# Recognition of a DUF6957 domain by a helical minibinder

A phenylalanine ends the target chain, offering a partner both an aromatic ring and backbone atoms for hydrogen bonding. The target is a bacterial DUF6957 domain-containing protein, and its partner here is a 70-residue minibinder. None of these binders has been made or assayed, so every structure and outcome is computed.

Target sequence: MKELHEITDLLYGDGKPMSGSKVGQDEAVRIVRERHPYAEYCLVSNWRWLDLDVTQEQRDELVRTNRQPVVIYAHTVIYDSQRKWDVGDFVRTSYLHKFEDDFIFQTLNTIYILIGDGIRTKTSLENLGRIF

Starting binder: SEERRRLELLVVRLIGETAARRIARAKSGEERRRIAKHYRSILLSWTVEDEVVLELHEPYVGFFARVVAQ

Here is the predicted structure of the unmutated complex.
């Protein structure tokens, strides 16, 4: 059992400021489409970079599958090219594959474009599973 | 505190409404029950002490329990 206020800290609590895209949405999309012309993409704001405290075994499995122990939780989906999310929905990404230019968060399936500044914090897989 | 209550209400509503939308969009009864079971387990994993927050929390748990029972 975990007190609800501890869960609120994961979504709304303090963390380290982290820069995202310094360019506008249209420019960020143009850069991503030029570099990754066939990729599905999702624009998000009010995002949180979640470093995941994982075991060595878990870390090794992620590395074997070209992933890193990081996810993004974003309070706001601005646009989703696949229309999987309604505008205004939150999203929690799958694990990070590659991060480019401080705003291009690539998972194995989707590119998340981090609009504006966000918050970076550390959490565990257990805490993540108590929300998502 | 007042801010703690506000944040707790925000989280309960966020997760509860998201789960309800996913249940509504599910394509089968088995999928609906699976989603409801998952989110009921999540909500029940939280300790909720505030009476105002409980008034929001309890109806979501009840709704998910009814979906699981279908």
């Amino acid at each position: 059992m975990k007190e609800l206020h501890e869960i609120t800290d994961l979504l709304y609590g303090d963390g380290k400021p982290m820069s995202g895209s310094k360019v506008g949405q249209d420019e960020a999309v143009r850069i991503v489409r030029e570099r990754h012309p066939y990729a599905e993409y999702c624009l998000v704001s009010n995002w949180r970079w979640l470093d995941l405290d994982v075991t060595q075994e878990q870390r090794d499995e992620l590395v074997r599958t070209n992933r890193q122990p990081v996810v993004i939780y974003a309070h706001t989906v601005i646009y989703d090219s696949q229309r999987k999310w309604d505008v205004g929905d939150f999203v929690r990404t799958s694990y990070l594959h590659k991060f480019e230019d401080d705003f291009i968060f690539q998972t194995l399936n989707t590119i998340y474009i981090l609009i504006g500044d966000g918050i970076r914090t550390k959490t565990s897989l257990e805490n993540l599973g108590r929300i998502f | 505190s007042e801010e703690r209550r506000r944040l707790e209400l925000l989280v309960v509503r966020l997760i509860g409404e998201t789960a309800a939308r996913r249940i509504a969009r599910a394509k089968s009864g088995e999928e609906r029950r699976r989603i409801a079971k998952h989110y009921r387990s999540i909500l029940l994993s939280w300790t909720v002490e505030d009476e105002v927050v409980l008034e929001l929390h309890e109806p979501y748990v009840g709704f998910f329990a009814r979906v699981v029972a279908q």

In the starting model, the binder's first helix runs past the target's Leu4, His5, Thr8, Tyr12 and Phe90 toward its Asp86 and Asp89. The second helix meets the target's Ile131 and terminal Phe132, and the following loop lies along the target's first residues. Each candidate is made by mutating the best binder so far, called the template, and is compared with it.

## The two ends of the target chain

The W46Y variant, modelled in complex with the target, is seemingly a far weaker binder. In the template's loop, Trp46 rests against the target's Leu4 and hydrogen-bonds to the backbone of its Arg130, bridging both ends of the chain. With tyrosine, no reliable complex emerges, perhaps because its hydroxyl cannot reproduce the geometry of the indole NH.

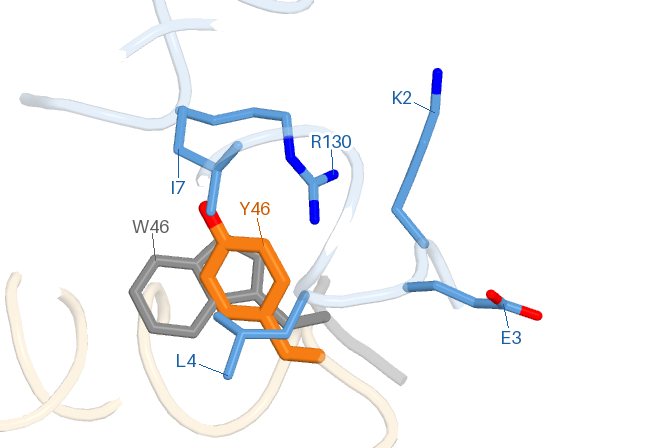
W46Y beside target Leu4, Ile7 and Arg130, with the old side chain gray, the new one orange and target residues blue. In every panel, a dashed line is a polar contact in that particular model; a bond that most other predictions lack is treated as absent in the text.

What is modelled next is Y39I, in the second helix, and it appears to enhance binding. Tyr39 has no steady partner, whereas isoleucine packs against the target's Phe132. The binder's Ala19 and Arg22 also reach that residue, and Arg22 bonds to the backbone of target Phe90, although binder His38 loses its hydrogen bond to Phe132. The smaller side chain may let the ring settle between the helices. This candidate becomes the template.

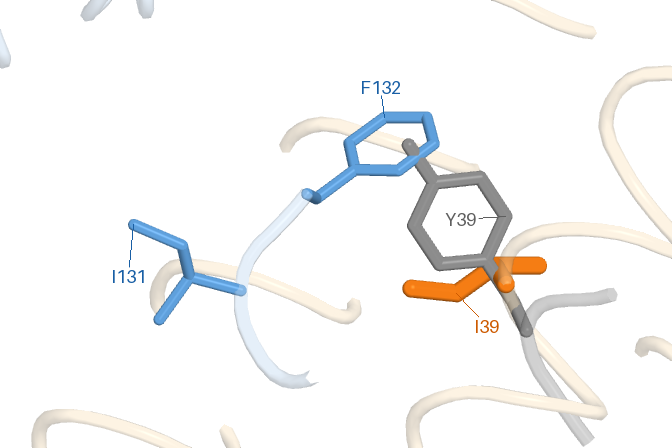
Y39I beside target Ile131 and Phe132.

## Along the first helix

When it comes to A19K+R21D, predicted binding gets much worse. In the template, Ala19 touches the target's Phe132 and Arg21 forms a salt bridge with its Asp89; the candidate cannot be placed with confidence. Lysine may crowd the ring and aspartate may repel Asp89, but their effects cannot be separated.

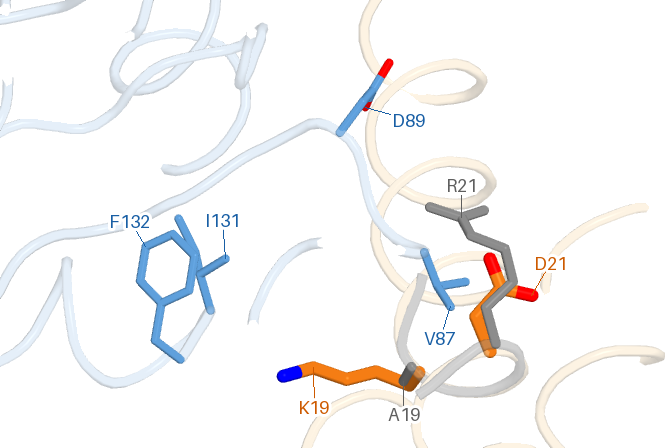
A19K+R21D beside target Asp89, Ile131 and Phe132.

The E8V variant is, in the model, a much weaker binder. The template's Glu8 lies against target Leu4 and His5 and hydrogen-bonds to the His5 backbone. Valine is shorter and its side chain cannot accept such a bond, which may explain why no dependable arrangement is found.

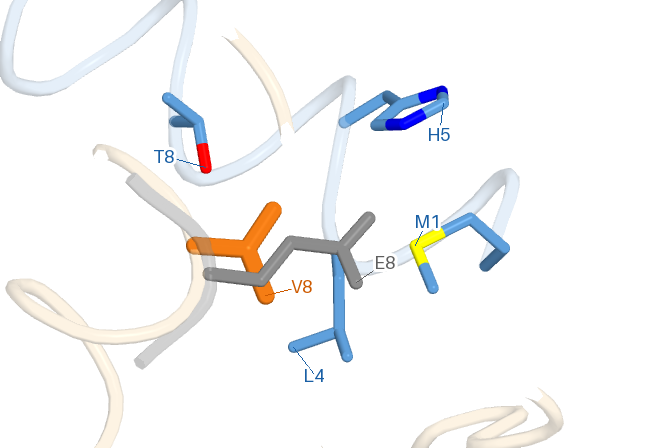
E8V beside target Leu4, His5 and Thr8.

## The polar margins

Modelling S45D suggests that it severely impairs binding. Ser45 ends the binder's second helix, pairing backbone to backbone with target Lys2 and touching target Arg130. The aspartate candidate has no convincing docked position despite that nearby positive charge, so a carboxylate may be hard to accommodate beside the paired backbones.

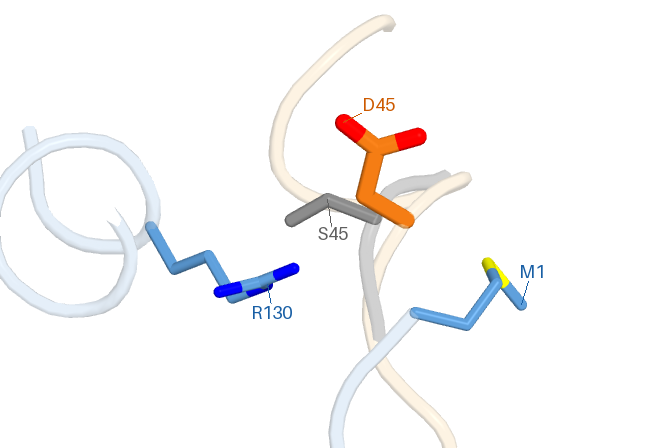
S45D laid onto the template's pose, beside target Met1 and Arg130.

With R4L+R22E, predicted binding falls sharply. In the template's first helix, Arg4 pairs with the target's Glu3 and leans on its His5, while Arg22 contacts target Trp85, Phe132 and the Phe90 backbone. Without these arginines the complex becomes uncertain, and either mutation, or both, could be responsible.

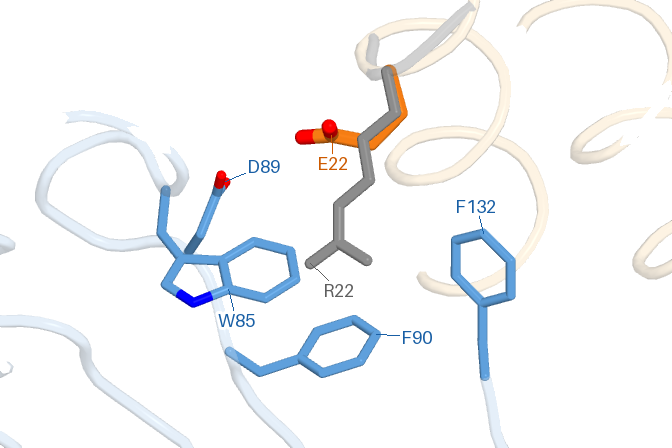
R22E laid onto the template's pose, beside target Trp85, Asp89, Phe90 and Phe132.

## The terminal ring and the binder's loop

The I15H variant, modelled with the target, is seemingly a stronger binder. From the first helix, Ile15 only grazes the target's Ile131 and Phe132; histidine packs against both and hydrogen-bonds to the Phe132 backbone. The binder's Thr18 also gains contact with Phe132, while its Leu14 leaves target Phe90. A ring that can donate a hydrogen bond plausibly suits this partly polar chain end. I15H joins Y39I in the template.

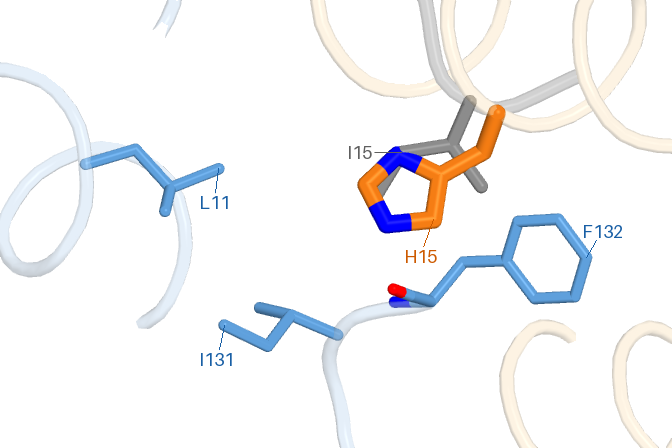
I15H beside target Leu11, Ile131 and Phe132.

What is modelled in this case is S45E, and it appears to impair binding. Glutamate keeps the serine's contacts and adds a salt bridge to the target's Arg130, so the contacts do not explain the decline. An added ion pair need not repay the cost of stripping water from its charges.

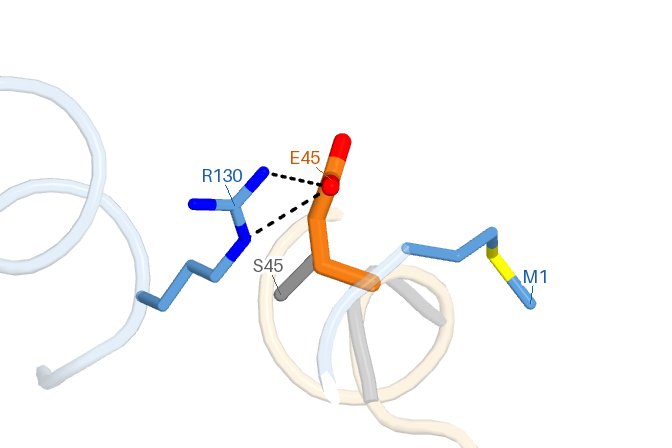
S45E beside target Met1 and Arg130.

As for T47I, predicted binding gets far worse. The template's Thr47 makes backbone hydrogen bonds with target Lys2 and Leu4 and touches Glu3 between them. Isoleucine yields no trustworthy complex, possibly because a wholly nonpolar side chain is a poor neighbour for that acid.

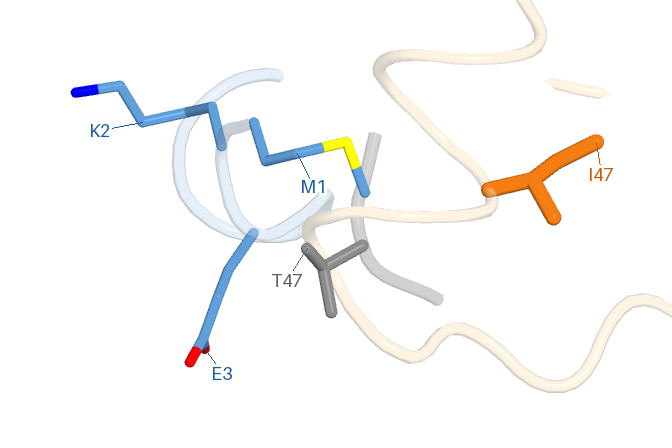
T47I laid onto the template's pose, beside target Met1, Lys2 and Glu3.

The W46I variant is computed to be a far weaker binder, with no well-defined placement. Isoleucine has neither the indole's broad face for target Leu4 nor its hydrogen-bond donor for target Arg130. Together with W46Y, this suggests that neither an aromatic ring nor hydrophobicity alone is enough here.

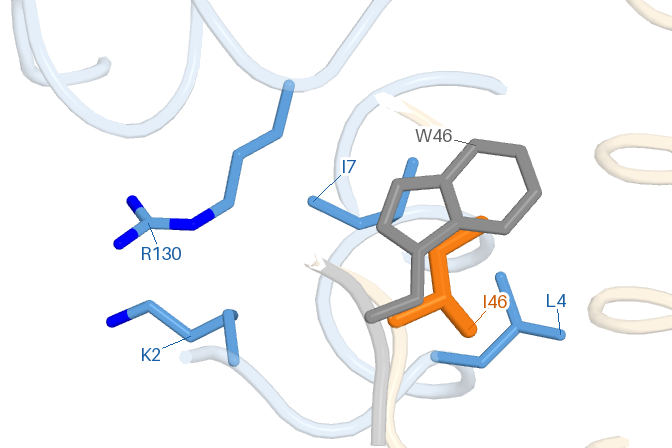
W46I laid onto the template's pose, beside target Leu4, Ile7 and Arg130.

## The aromatic flanks

Modelled next, L7F appears to weaken binding. Like Leu7 in the first helix, phenylalanine lies against the target's Thr8 and Tyr12. Binder Leu14 even regains target Phe90, and binder Val48 reaches target Leu4. The contacts leave the loss unexplained, though the rigid ring may fit less comfortably.

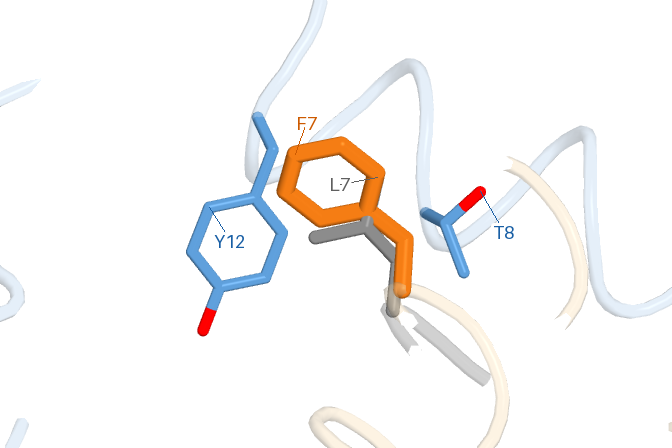
L7F beside target Thr8 and Tyr12.

When it comes to R22K, predicted binding stays about where it was. Lysine preserves the arginine's packing against target Trp85 and Phe132, and binder Leu14 returns to target Phe90. Either long, positive side chain seems to suit these rings, and the template keeps Arg22.

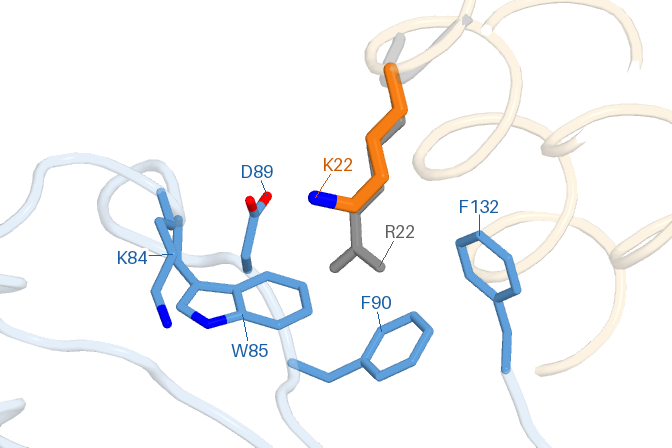
R22K beside target Trp85, Phe90 and Phe132.

## The charged rim and the hydrophobic centre

The H38K+T47R variant, modelled in the complex, is seemingly a stronger binder. Arg47 retains the loop's backbone bonds, adds a salt bridge to the target's Glu3 and reaches its Met1. In the second helix, Lys38 touches target Phe132 as histidine does, but sits near the like charge of target Arg92. The new salt bridge is a plausible contributor, although neither mutation is examined alone. Both enter the template.

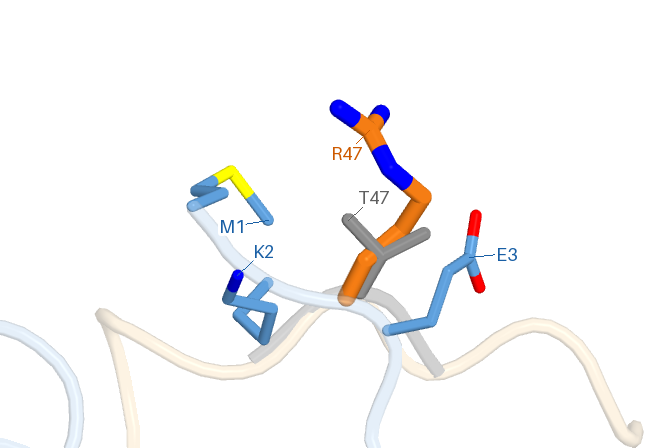
T47R beside target Met1, Lys2 and Glu3.

Here the model is of L7F+I39K, which appears to impair binding greatly. The template's Leu7 covers target Thr8 and Tyr12, and its Ile39 meets target Phe132; the candidate finds no reliable fit. L7F alone costs less on the previous template, so a charge beside Phe132 may add to the damage.

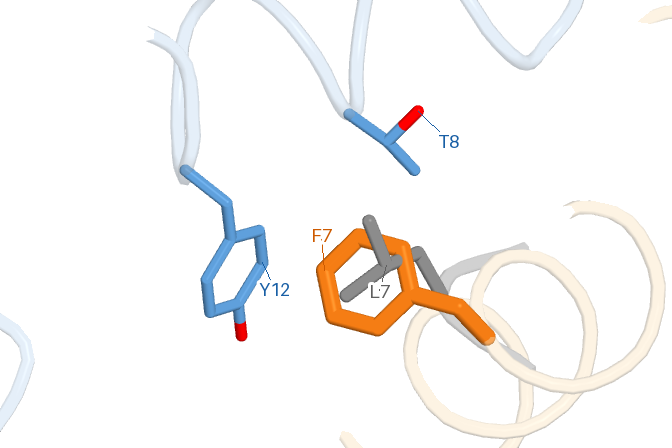
L7F shown with target Thr8 and Tyr12.

## The two ends of the first helix

With R21G+R25P, expected binding gets much worse, and the binder's position becomes uncertain. The template's Arg21 and Arg25 form salt bridges with target Asp89 and Asp86 respectively, and Arg25 also bonds to the backbone of target Arg83. The mutations remove both charges and introduce residues that tend to disrupt helices; either effect could matter.

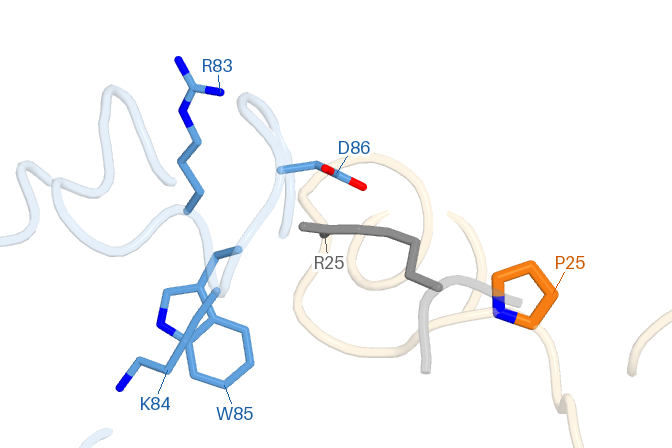
R25P laid onto the template's pose, beside target Arg83, Trp85 and Asp86.

The R4E variant is, as modelled, a weaker binder. Glutamate still touches the target's His5 but loses the hydrogen bond that arginine makes to it. A negative charge in the neighbourhood of target Glu3 may also be unfavourable.

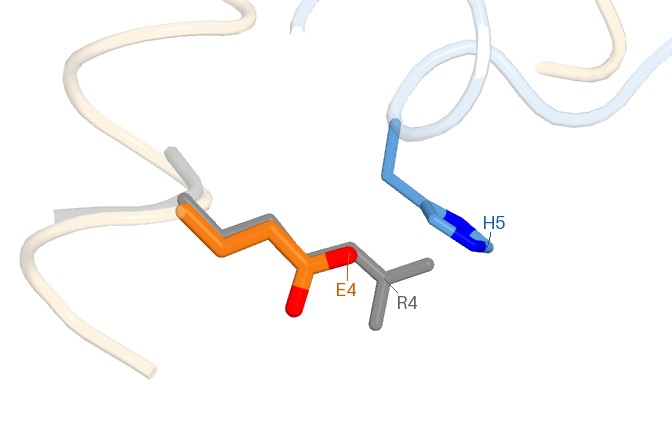
R4E beside target His5.

Modelling E8F indicates that it strongly impairs binding. Phenylalanine packs against target Leu4, His5 and Thr8, and the binder's Val11 and Trp46 gain contacts with target Leu11 and Ile7 respectively. However, the hydrogen bond to the His5 backbone disappears, binder Arg47 loses its backbone bond to target Leu4, and binder Leu7 parts from target Tyr12. As with E8V, a nonpolar side chain seems unable to replace the glutamate's polar anchor.

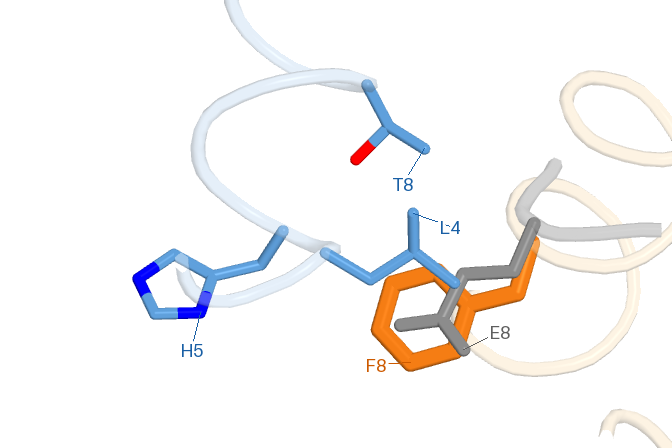
E8F beside target Leu4, His5 and Thr8.

## The interface as a whole

The best design carries I15H+H38K+Y39I+T47R. It is predicted to bind far better than the starting binder, and its interface is modelled with confidence.

Final binder: SEERRRLELLVVRLHGETAARRIARAKSGEERRRIAKKIRSILLSWRVEDEVVLELHEPYVGFFARVVAQ

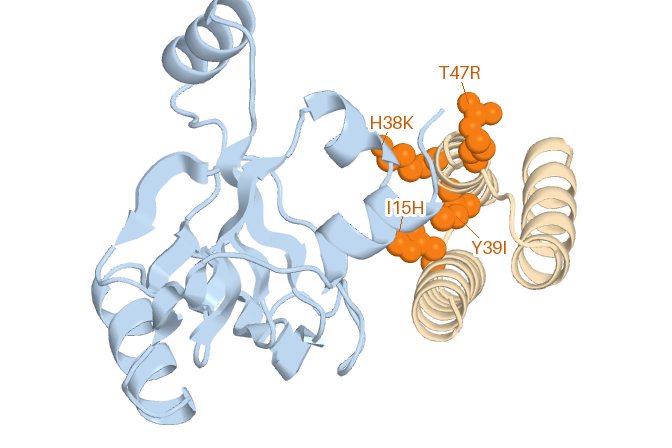
The whole final complex, with the target pale blue, the binder pale orange and side chains that differ from the start as orange spheres.

The predictions favour a binder that surrounds the target's Phe132, using a compact hydrophobic residue at position 39, a histidine that both packs and hydrogen-bonds at 15, and arginine or lysine at 22. Against the start of the target chain, they favour the binder's Trp46 as a bridge, its Glu8 and Arg4 as hydrogen-bonding partners, and backbone pairing through Ser45 and a polar residue at 47, best seen as arginine in company with Lys38. They also favour keeping binder Arg21 and Arg25 opposite the target's aspartates, although that evidence comes from paired mutations.

The changes they disfavour are acids at binder positions 4 and 45, nonpolar replacements at 8 and 47, smaller substitutes for Trp46, phenylalanine in place of Leu7 and, less certainly, lysine at 19 or 39 and helix breakers at 21 and 25. Across this site, predicted binding seems to depend more on well-placed packing and hydrogen bonds to the target's backbone than on simply adding contacts.